Notebook: nanobody edits against an LprI N-terminal domain-containing protein

The target was a lysozyme inhibitor LprI N-terminal domain-containing protein from Pseudoalteromonas, possibly a single domain of it. The binder was a nanobody, numbered sequentially along the chain. The structures and effects below were all computed from modelled interfaces; none was measured by experiment.

Target sequence: MMLSIFLIASLSADFHLAGKTSAGLILCENLNNKATLEKIKEYSKLYNELNSYLSSELESNSDLSNRFYSAQVDFINSFENADKDKSLDESLLTTEKCQIHINKANQLIKKFQ
Starting binder sequence: DVQLVESGGGSVQAGGSLRLSCAASGRTLIIFIVAWFRQAPGKEREFVVAIKTRRGTTSYADSVKGRFTISVDNAKDTVYLQMNSLKPEDTAVYYCAAIFGSDINNLDYQYWGLGTQVTVSS

A model of the two together, with the target as the first chain:
């Protein structure tokens, strides 16, 4: 019971971070207008790879799925609220800030492999 | 959450044209892949076309290439389907769908409109 509760809390945090990271990668793919084609492909590749490792749990575990998708939606909403005059502000999606999402995606992929 | 409303359906004679619209509310479409699907009575729903709304990348079903054109007006959060050279086999309910993702070839869409009827008479 104690190990099971600790493991569930750890997985819940990982799926929350994965939801946020997946949203960041898609925002970067679409809105980092300074990115090279190679960087745009990297955002897309990491998004697909991260989701492929989580797909079984996202399909079958409603609590983890809700944590993932809620984090995804919340991150997109916080980004859109920061740019009320435009749909989204590219100053929030520089190549440097997008690298944070790449780094988090690689950490999560390594953890779930 | 995104809500999708299709419009522009109707009846036309073969060889005619129609322009469908898919208007989004609740969330901007610029980070979504948007697709049109269609379903004729008694048949499986089939893919027609998709667009990455910000980047403009498209993927068309072979049966509509050269006749149908998808476009987007991101300022209005609206996707359009221009349907030219219509044939009776294009008769169907047309559905707008959207997914948050990066694979334009993914057919497992998350958000769906209620559909608009297109009827092509001979």
């Amino acid at each position: 019971m104690m190990l099971s509760i600790f493991l569930i809390a750890s997985l819940s945090a990982d799926f929350h971070l994965a939801g946020k990271t997946s949203a960041g990668l898609i925002l970067c793919e679409n809105l980092n207008n300074k990115a090279t084609l190679e960087k745009i492909k990297e955002y897309s590749k990491l998004y697909n790879e991260l989701n492929s490792y989580l797909s079984s749990e996202l399909e079958s575990n409603s609590d983890l799925s809700n944590r993932f998708y809620s984090a995804q939606v919340d991150f997109i909403n916080s980004f859109e609220n920061a740019d009320k005059d435009k749909s989204l502000d590219e100053s929030l999606l520089t190549t440097e800030k997008c690298q944070i999402h790449i780094n988090k995606a690689n950490q999560l992929i390594k953890k779930f492999q | 959450d995104v809500q999708l409303v299709e419009s522009g359906g109707g009846s036309v004679q073969a060889g005619g044209s129609l322009r469908l619209s898919c208007a989004a509310s609740g969330r901007t479409l610029i980070i979504f892949i948007v697709a049109w699907f269609r379903q004729a009575p008694g048949k499986e729903r089939e893919f027609v076309v998709a667009i990455k709304t910000r980047r403009g990348t498209t993927s068309y079903a072979d049966s509509v290439k050269g006749r149908f054109t998808i476009s987007v007006d991101n300022a209005k959060d609206t996707v359009y389907l221009q349907m030219n050279s219509l044939k009776p086999e294009d008769t169907a309910v047309y559905y707008c769908a959207a997914i948050f993702g990066s694979d334009i070839n993914n057919l497992d869409y998350q958000y769906w409109g209620l559909g608009t009827q297109v009827t092509v008479s001979s």

The site was mostly helical, mixing apolar target residues such as Leu27, Leu31 and Ile76 with polar ones and the acidic Glu29 and Glu80. In the starting model, binder CDR1 placed Arg27 by target Asn77 and Glu80, Ile30 on Leu31, and Ile31 on Leu27. In CDR2, Lys52 formed a salt bridge with target Glu29, while Arg54 and Arg55 lay over Asn30. In CDR3, Phe100 packed around target Ile76 and Ser102 hydrogen-bonded to Ser44.

1. Mutant 1 combined R27A, T28L and I31L in CDR1 with R55W in CDR2. If these edits were made, binding of this binder to the target would probably be essentially untouched. Ala27 gave up Arg27's hydrogen bond to target Asn77, and Trp55 gave up Arg55's hydrogen bond to the backbone of Glu29. In return, Leu28 packed on target Glu80 and Leu31 reached Leu27, Leu31 and Ile76. The pose also shifted, so gains in apolar contact may have offset the polar losses. The parent sequence was kept.

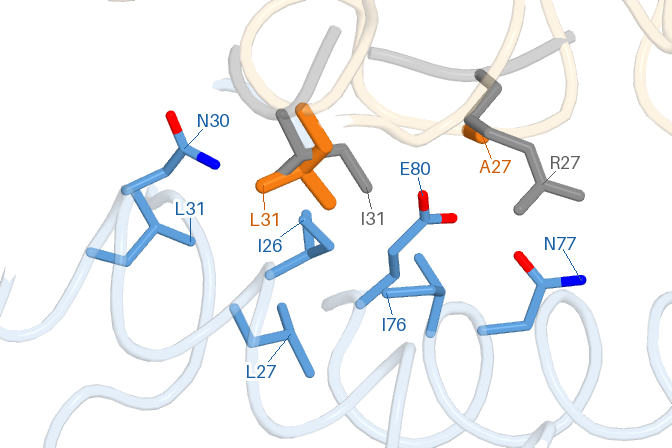
Close-up of I31L and R27A, with target residues including Leu27, Leu31, Ile76, Asn77 and Glu80; the old side chains are gray, the new ones orange and the target's residues blue. Here and below, any dashes link polar atoms that lie close in one sampled model; the discussion ignores those that don't recur across predictions.

2. Mutant 2 carried one CDR1 edit, T28Y. If T28Y is engineered into this binder, the target is predicted to find it a tighter partner. Thr28 had made only marginal contact with target Glu80, whereas Tyr28 packed on both Glu80 and Lys86. The larger aromatic side chain probably helped by offering more contact surface. T28Y was carried into the parent sequence.

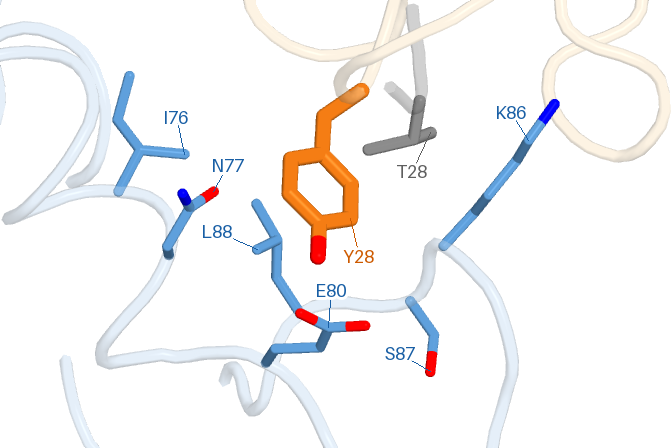
Close-up of T28Y, with target residues including Glu80, Lys86 and Leu88.

3. Mutant 3 combined F32Y in CDR1, R54K in CDR2, and I99K and S102I in CDR3. Taken together, the edits appeared to favor binding in the model. Ser102 had hydrogen-bonded to target Ser44; Ile102 instead packed on Ile26, Glu29, Ser44 and Tyr47. Lys54 kept Arg54's contact with target Leu31 but not the one with Asn30. Positions 32 and 99 had no steady target contact before or after. The apolar Ile102 plausibly suited Ile26 and Tyr47, but the four edits were not separated. All four joined the parent sequence.

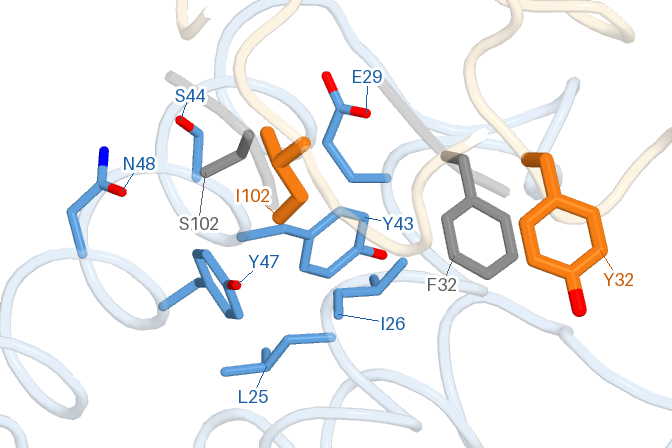
Close-up of S102I and F32Y, with target residues including Ile26, Glu29, Ser44 and Tyr47.

4. Mutant 4 carried I31G alone, in CDR1. Incorporating I31G was predicted to reduce affinity greatly. In the parent sequence, Ile31 packed on target Leu27. With Gly31 the modelling gave no placement that could be trusted, so no new contacts could be read. Glycine has no side chain to fill that apolar contact, which may be why the edit failed. The parent sequence was unchanged.

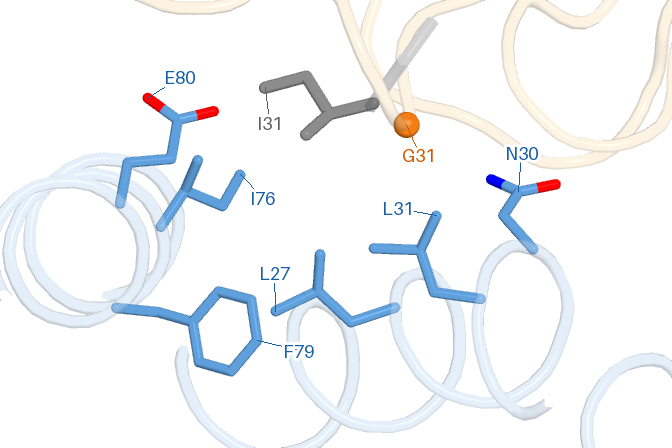
Close-up of I31G, with target residues including Leu27, Leu31, Ile76 and Glu80.

5. Mutant 5 combined Y28I and I30W in CDR1, K54N in CDR2 and I102M in CDR3. If these edits were made, binding of this binder to the target would probably be severely compromised. Tyr28 had packed on target Glu80, Asp83 and Lys86, with side-chain hydrogen bonds to the backbones of Asp83 and Lys84; Ile28 only grazed Glu80. Trp30 added Leu31 to the existing Leu88 contact, Asn54 exchanged Leu31 for Asn30, and Met102 kept its neighbors and added Leu25. Isoleucine's side chain cannot hydrogen-bond, so the loss at 28 may have mattered most, though nothing here isolated it. The parent sequence stood.

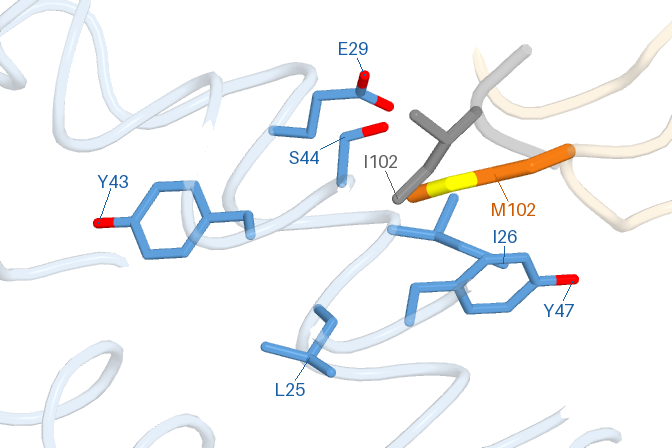
Close-up of I102M, with target residues including Leu25, Ile26, Glu29, Ser44 and Tyr47.

6. Mutant 6 combined two CDR1 edits, L29S and I31G. If the pair is engineered into this binder, the target is expected to find it a tighter partner. Ser29 made only slight contact with target Glu80, and Gly31 lost the packing on Leu27. The pose shifted: Arg27 lost its salt bridge with Glu80 and its hydrogen bond to Asn77, while Tyr32 now packed on Ile26, Leu27 and Asn30. Tyr32 may have replaced the apolar contact once made by Ile31. I31G alone had fared far worse in mutant 4, so its partner mattered, but the contacts do not show how Ser29 helped. Both edits joined the parent sequence.

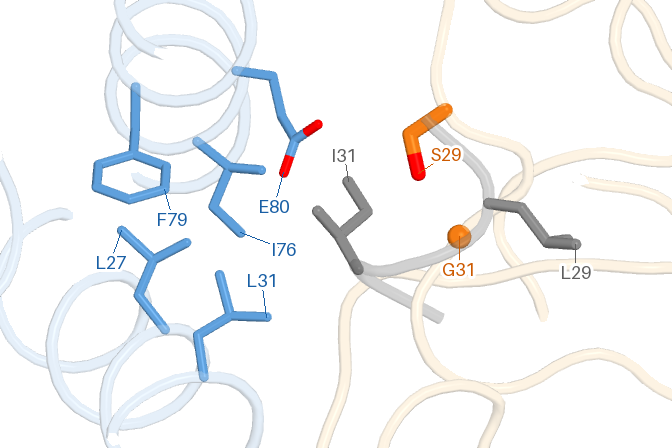
Close-up of I31G and L29S, with target residues including Leu27, Leu31, Ile76 and Glu80.

7. Mutant 7 combined K52G and R55V in CDR2 with G101D and I102M in CDR3. Taken together, the edits appeared to disfavor binding strongly in the model. The parent's Lys52 formed a salt bridge with target Glu29, Arg55 hydrogen-bonded to the backbone of Glu29 and to Asn33, Gly101 made a backbone hydrogen bond to Asn30, and Ile102 packed around Tyr47. No dependable pose emerged for the mutant. Removing two positive charges beside an acidic residue probably hurt, though the edits were not separated. The parent sequence was retained.

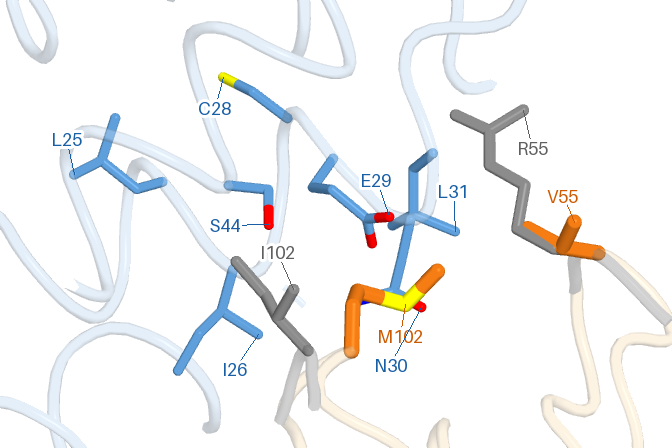
Close-up of I102M and R55V, the variant laid onto the earlier design's pose, with target residues including Ile26, Glu29, Asn30 and Ser44.

8. Mutant 8 carried I102S alone, in CDR3. Incorporating I102S was predicted to reduce affinity greatly. Ser102 hydrogen-bonded to target Ser44 but lost Ile102's packing on Ile26, Glu29, Ser44 and Tyr47. Nearby, Arg55 lost its hydrogen bond to Asn33 and Gly101 its backbone hydrogen bond to Asn30. A small polar side chain probably could not replace the apolar contact. The parent sequence kept Ile102.

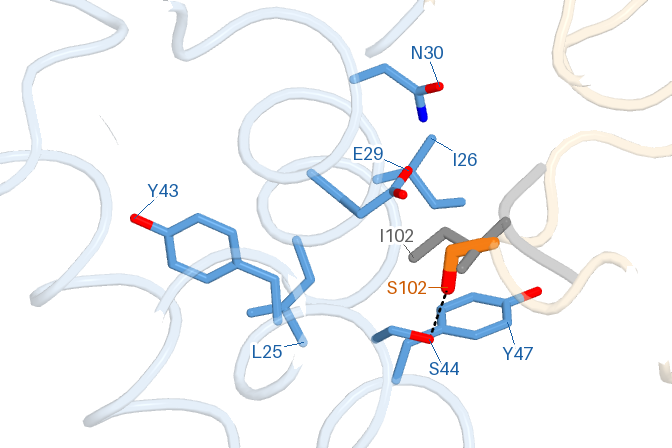
Close-up of I102S, with target residues including Ile26, Glu29, Asn30, Ser44 and Tyr47.

9. Mutant 9 combined Y32E in CDR1 with I102D in CDR3. If both edits were made, binding of this binder to the target would probably be severely compromised. Tyr32 had packed on target Ile26, Leu27, Asn30, Leu31 and Glu80, with a hydrogen bond to Glu80, while Ile102 had touched Glu29. The mutant had no reliable pose. Adding negative charge near two target glutamates was probably unfavorable. The parent sequence was unchanged.

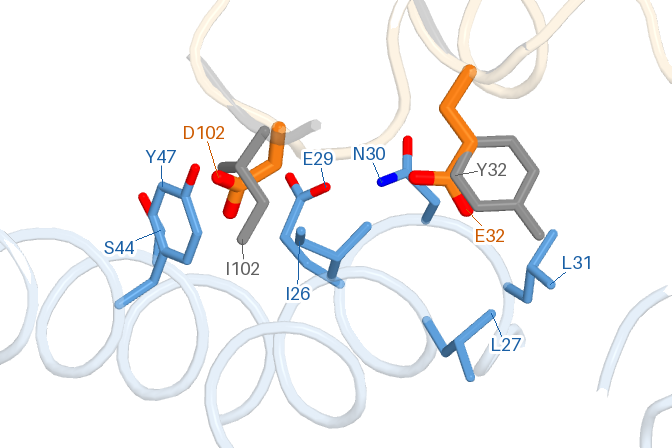
Close-up of Y32E and I102D, the variant laid onto the earlier design's pose, with target residues including Ile26, Leu27, Glu29 and Tyr47.

10. Mutant 10 combined Y32N in CDR1, R55L in CDR2, and F100M and G101N in CDR3. If these edits are engineered into this binder, the target is predicted to find it a far looser partner. They replaced Tyr32's broad packing, Arg55's hydrogen bonds, Phe100's contact with target Ile76 and Gly101's backbone hydrogen bond to Asn30. The model offered no credible replacement contacts. Leucine cannot hydrogen-bond through its side chain as Arg55 did, which may be part of the cause. The parent sequence stood.

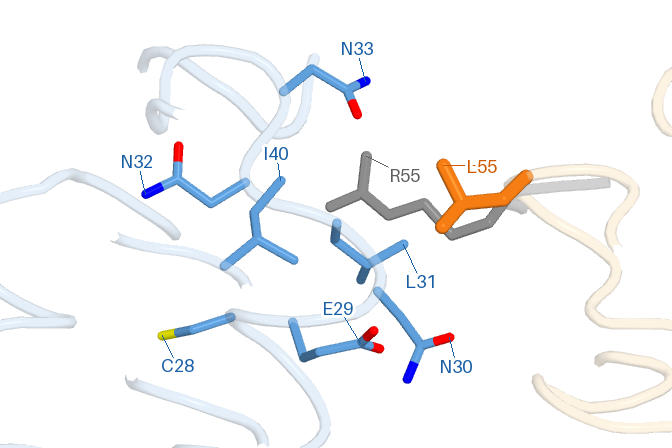
Close-up of R55L, the variant laid onto the earlier design's pose, with target residues including Glu29, Asn30 and Asn33.

11. Mutant 11 combined R55S in CDR2 with F100Y in CDR3. Taken together, the edits appeared to disfavor binding strongly in the model. Arg55 had held the backbone of target Glu29, packed on Asn30 and hydrogen-bonded to Asn33; Phe100 had packed on Ile76. Again the binder could not be placed with confidence. Serine is shorter than arginine and uncharged, so it may not have replaced those contacts, but the share due to F100Y is unknown. The parent sequence was retained.

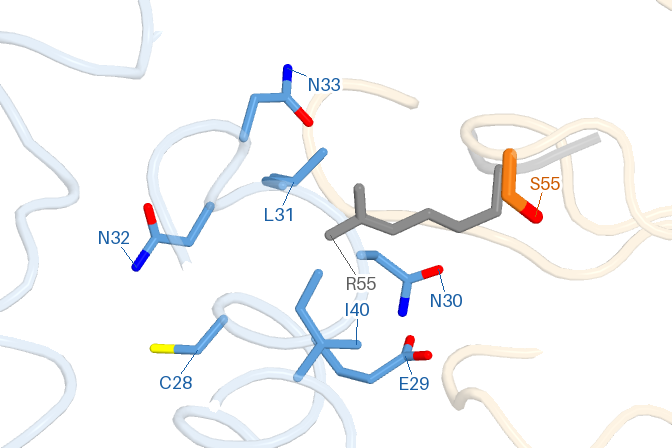
Close-up of R55S, the variant laid onto the earlier design's pose, with target residues including Glu29, Asn30 and Asn33.

12. Mutant 12 combined Y32F in CDR1 with F100W in CDR3. Incorporating the two edits was predicted to reduce affinity, by a plain margin. Phe32 still packed on target Ile26, Leu27, Asn30 and Leu31, and gained Leu88, but lost the packing and hydrogen bond with Glu80. Trp100 stayed on Ile76. Phenylalanine lacks tyrosine's hydroxyl, so the lost hydrogen bond is a likely contributor. The parent sequence was unchanged.

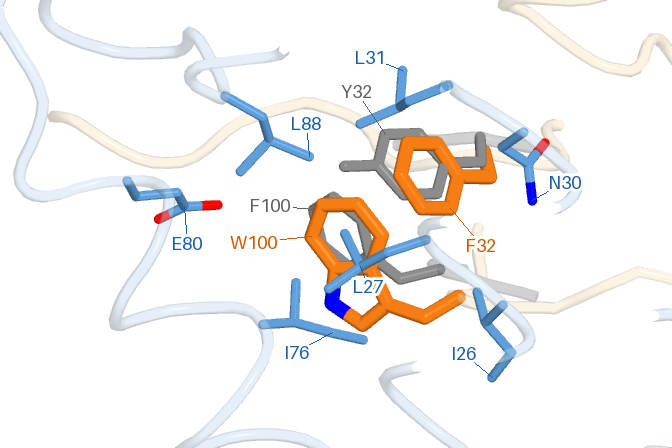
Close-up of Y32F and F100W, with target residues including Ile26, Leu27, Ile76, Glu80 and Leu88.

13. Mutant 13 combined Y32W in CDR1, K52Q in CDR2, and G101Y and I102M in CDR3. If these edits were made, binding of this binder to the target would probably be severely compromised. The edits touched Tyr32's packing, Lys52's salt bridge with target Glu29, Gly101's backbone hydrogen bond to Asn30 and Ile102's apolar contacts. No pose was firm enough to interpret. Glutamine carries no charge to pair with Glu29, one plausible cause among four edits. The parent sequence stood.

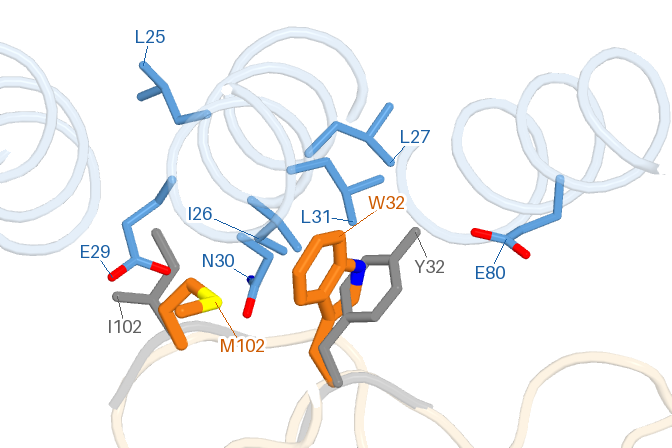
Close-up of Y32W and I102M, the variant laid onto the earlier design's pose, with target residues including Ile26, Leu27, Glu29 and Glu80.

14. Mutant 14 carried R27Y alone, in CDR1. If R27Y is engineered into this binder, the target is expected to find it an essentially unchanged partner. Arg27 had only brushed target Lys84, whereas Tyr27 hydrogen-bonded to Asn77. The contacts do not explain why this brought no predicted gain. The parent sequence kept Arg27.

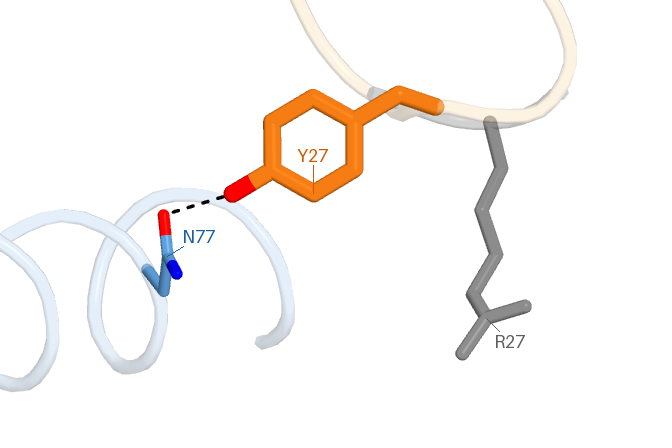
Close-up of R27Y, the old binder laid onto the new pose, with target residue Asn77.

15. Mutant 15 carried R27D at the same position. Taken on its own, R27D appeared to be binding-neutral in the model. Asp27, like Arg27, made only faint contact with target Lys84. Even a reversal of charge had little predicted effect, probably because the contact was so slight. The parent sequence was unchanged.

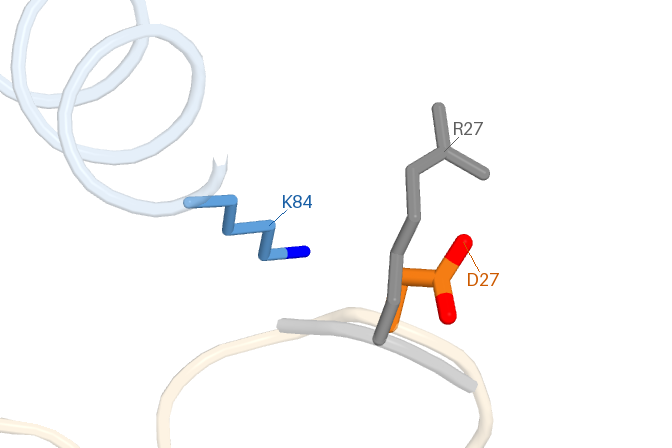
Close-up of R27D, with target residue Lys84.

16. Mutant 16 carried K54I alone, in CDR2. Incorporating K54I was predicted to reduce affinity, by a plain margin. Ile54 still packed on target Leu31, but neighboring Arg55 lost its packing on Asn30 and its hydrogen bond to Asn33. Apolar contact at 54 was evidently not enough in the model, and the weakened Arg55 contacts may account for the drop. The parent sequence kept Lys54.

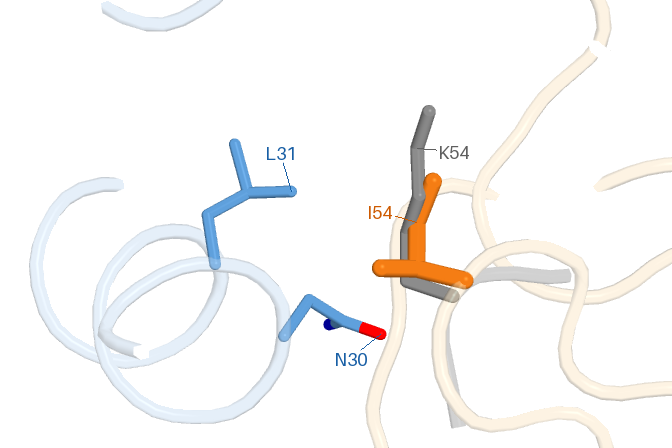
Close-up of K54I, with target residues Asn30 and Leu31.

The best design overall was therefore the parent sequence set by mutant 6, predicted to bind far better than the starting binder. It carried T28Y, L29S, I31G, F32Y, R54K, I99K and S102I.

Final binder sequence: DVQLVESGGGSVQAGGSLRLSCAASGRYSIGYIVAWFRQAPGKEREFVVAIKTKRGTTSYADSVKGRFTISVDNAKDTVYLQMNSLKPEDTAVYYCAAKFGIDINNLDYQYWGLGTQVTVSS

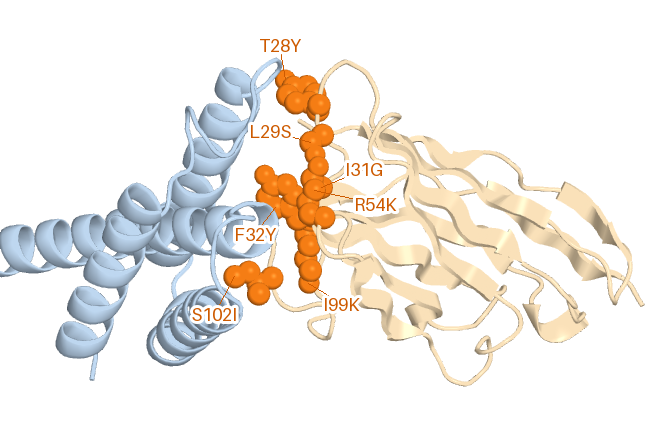
The whole final complex, with the target pale blue, the binder pale orange and the side chains that differ from the start shown as orange spheres.

What this target wants from a binder, as far as the predictions go, is an apolar CDR3 contact flanked by positive charge and an aromatic CDR1. At 102 they favor isoleucine, which meets target Ile26 and Tyr47; serine alone cost much, aspartate failed alongside Y32E, and methionine appeared only in failing groups. At 32 they favor tyrosine, which combines broad packing with a hydrogen bond to Glu80; its replacements all lost, but always in company.

In CDR2, Lys52 suits acidic Glu29, and Arg55 holds the Glu29 backbone, Asn30 and Asn33. Replacing either in the later parent always coincided with a loss, though never alone, and R55W was neutral within the first group. Lysine is favored over isoleucine at 54. Gly101 and Phe100 are best left alone, on similarly shared evidence.

Tyrosine at 28 gained on its own. Gly31 is favored only together with Ser29, and position 27 tolerates varied side chains. The value of Lys99 remains unresolved. The main things to avoid are small or acidic residues at 102, negative charge facing Glu29 and Glu80, and the loss of positive charge in CDR2.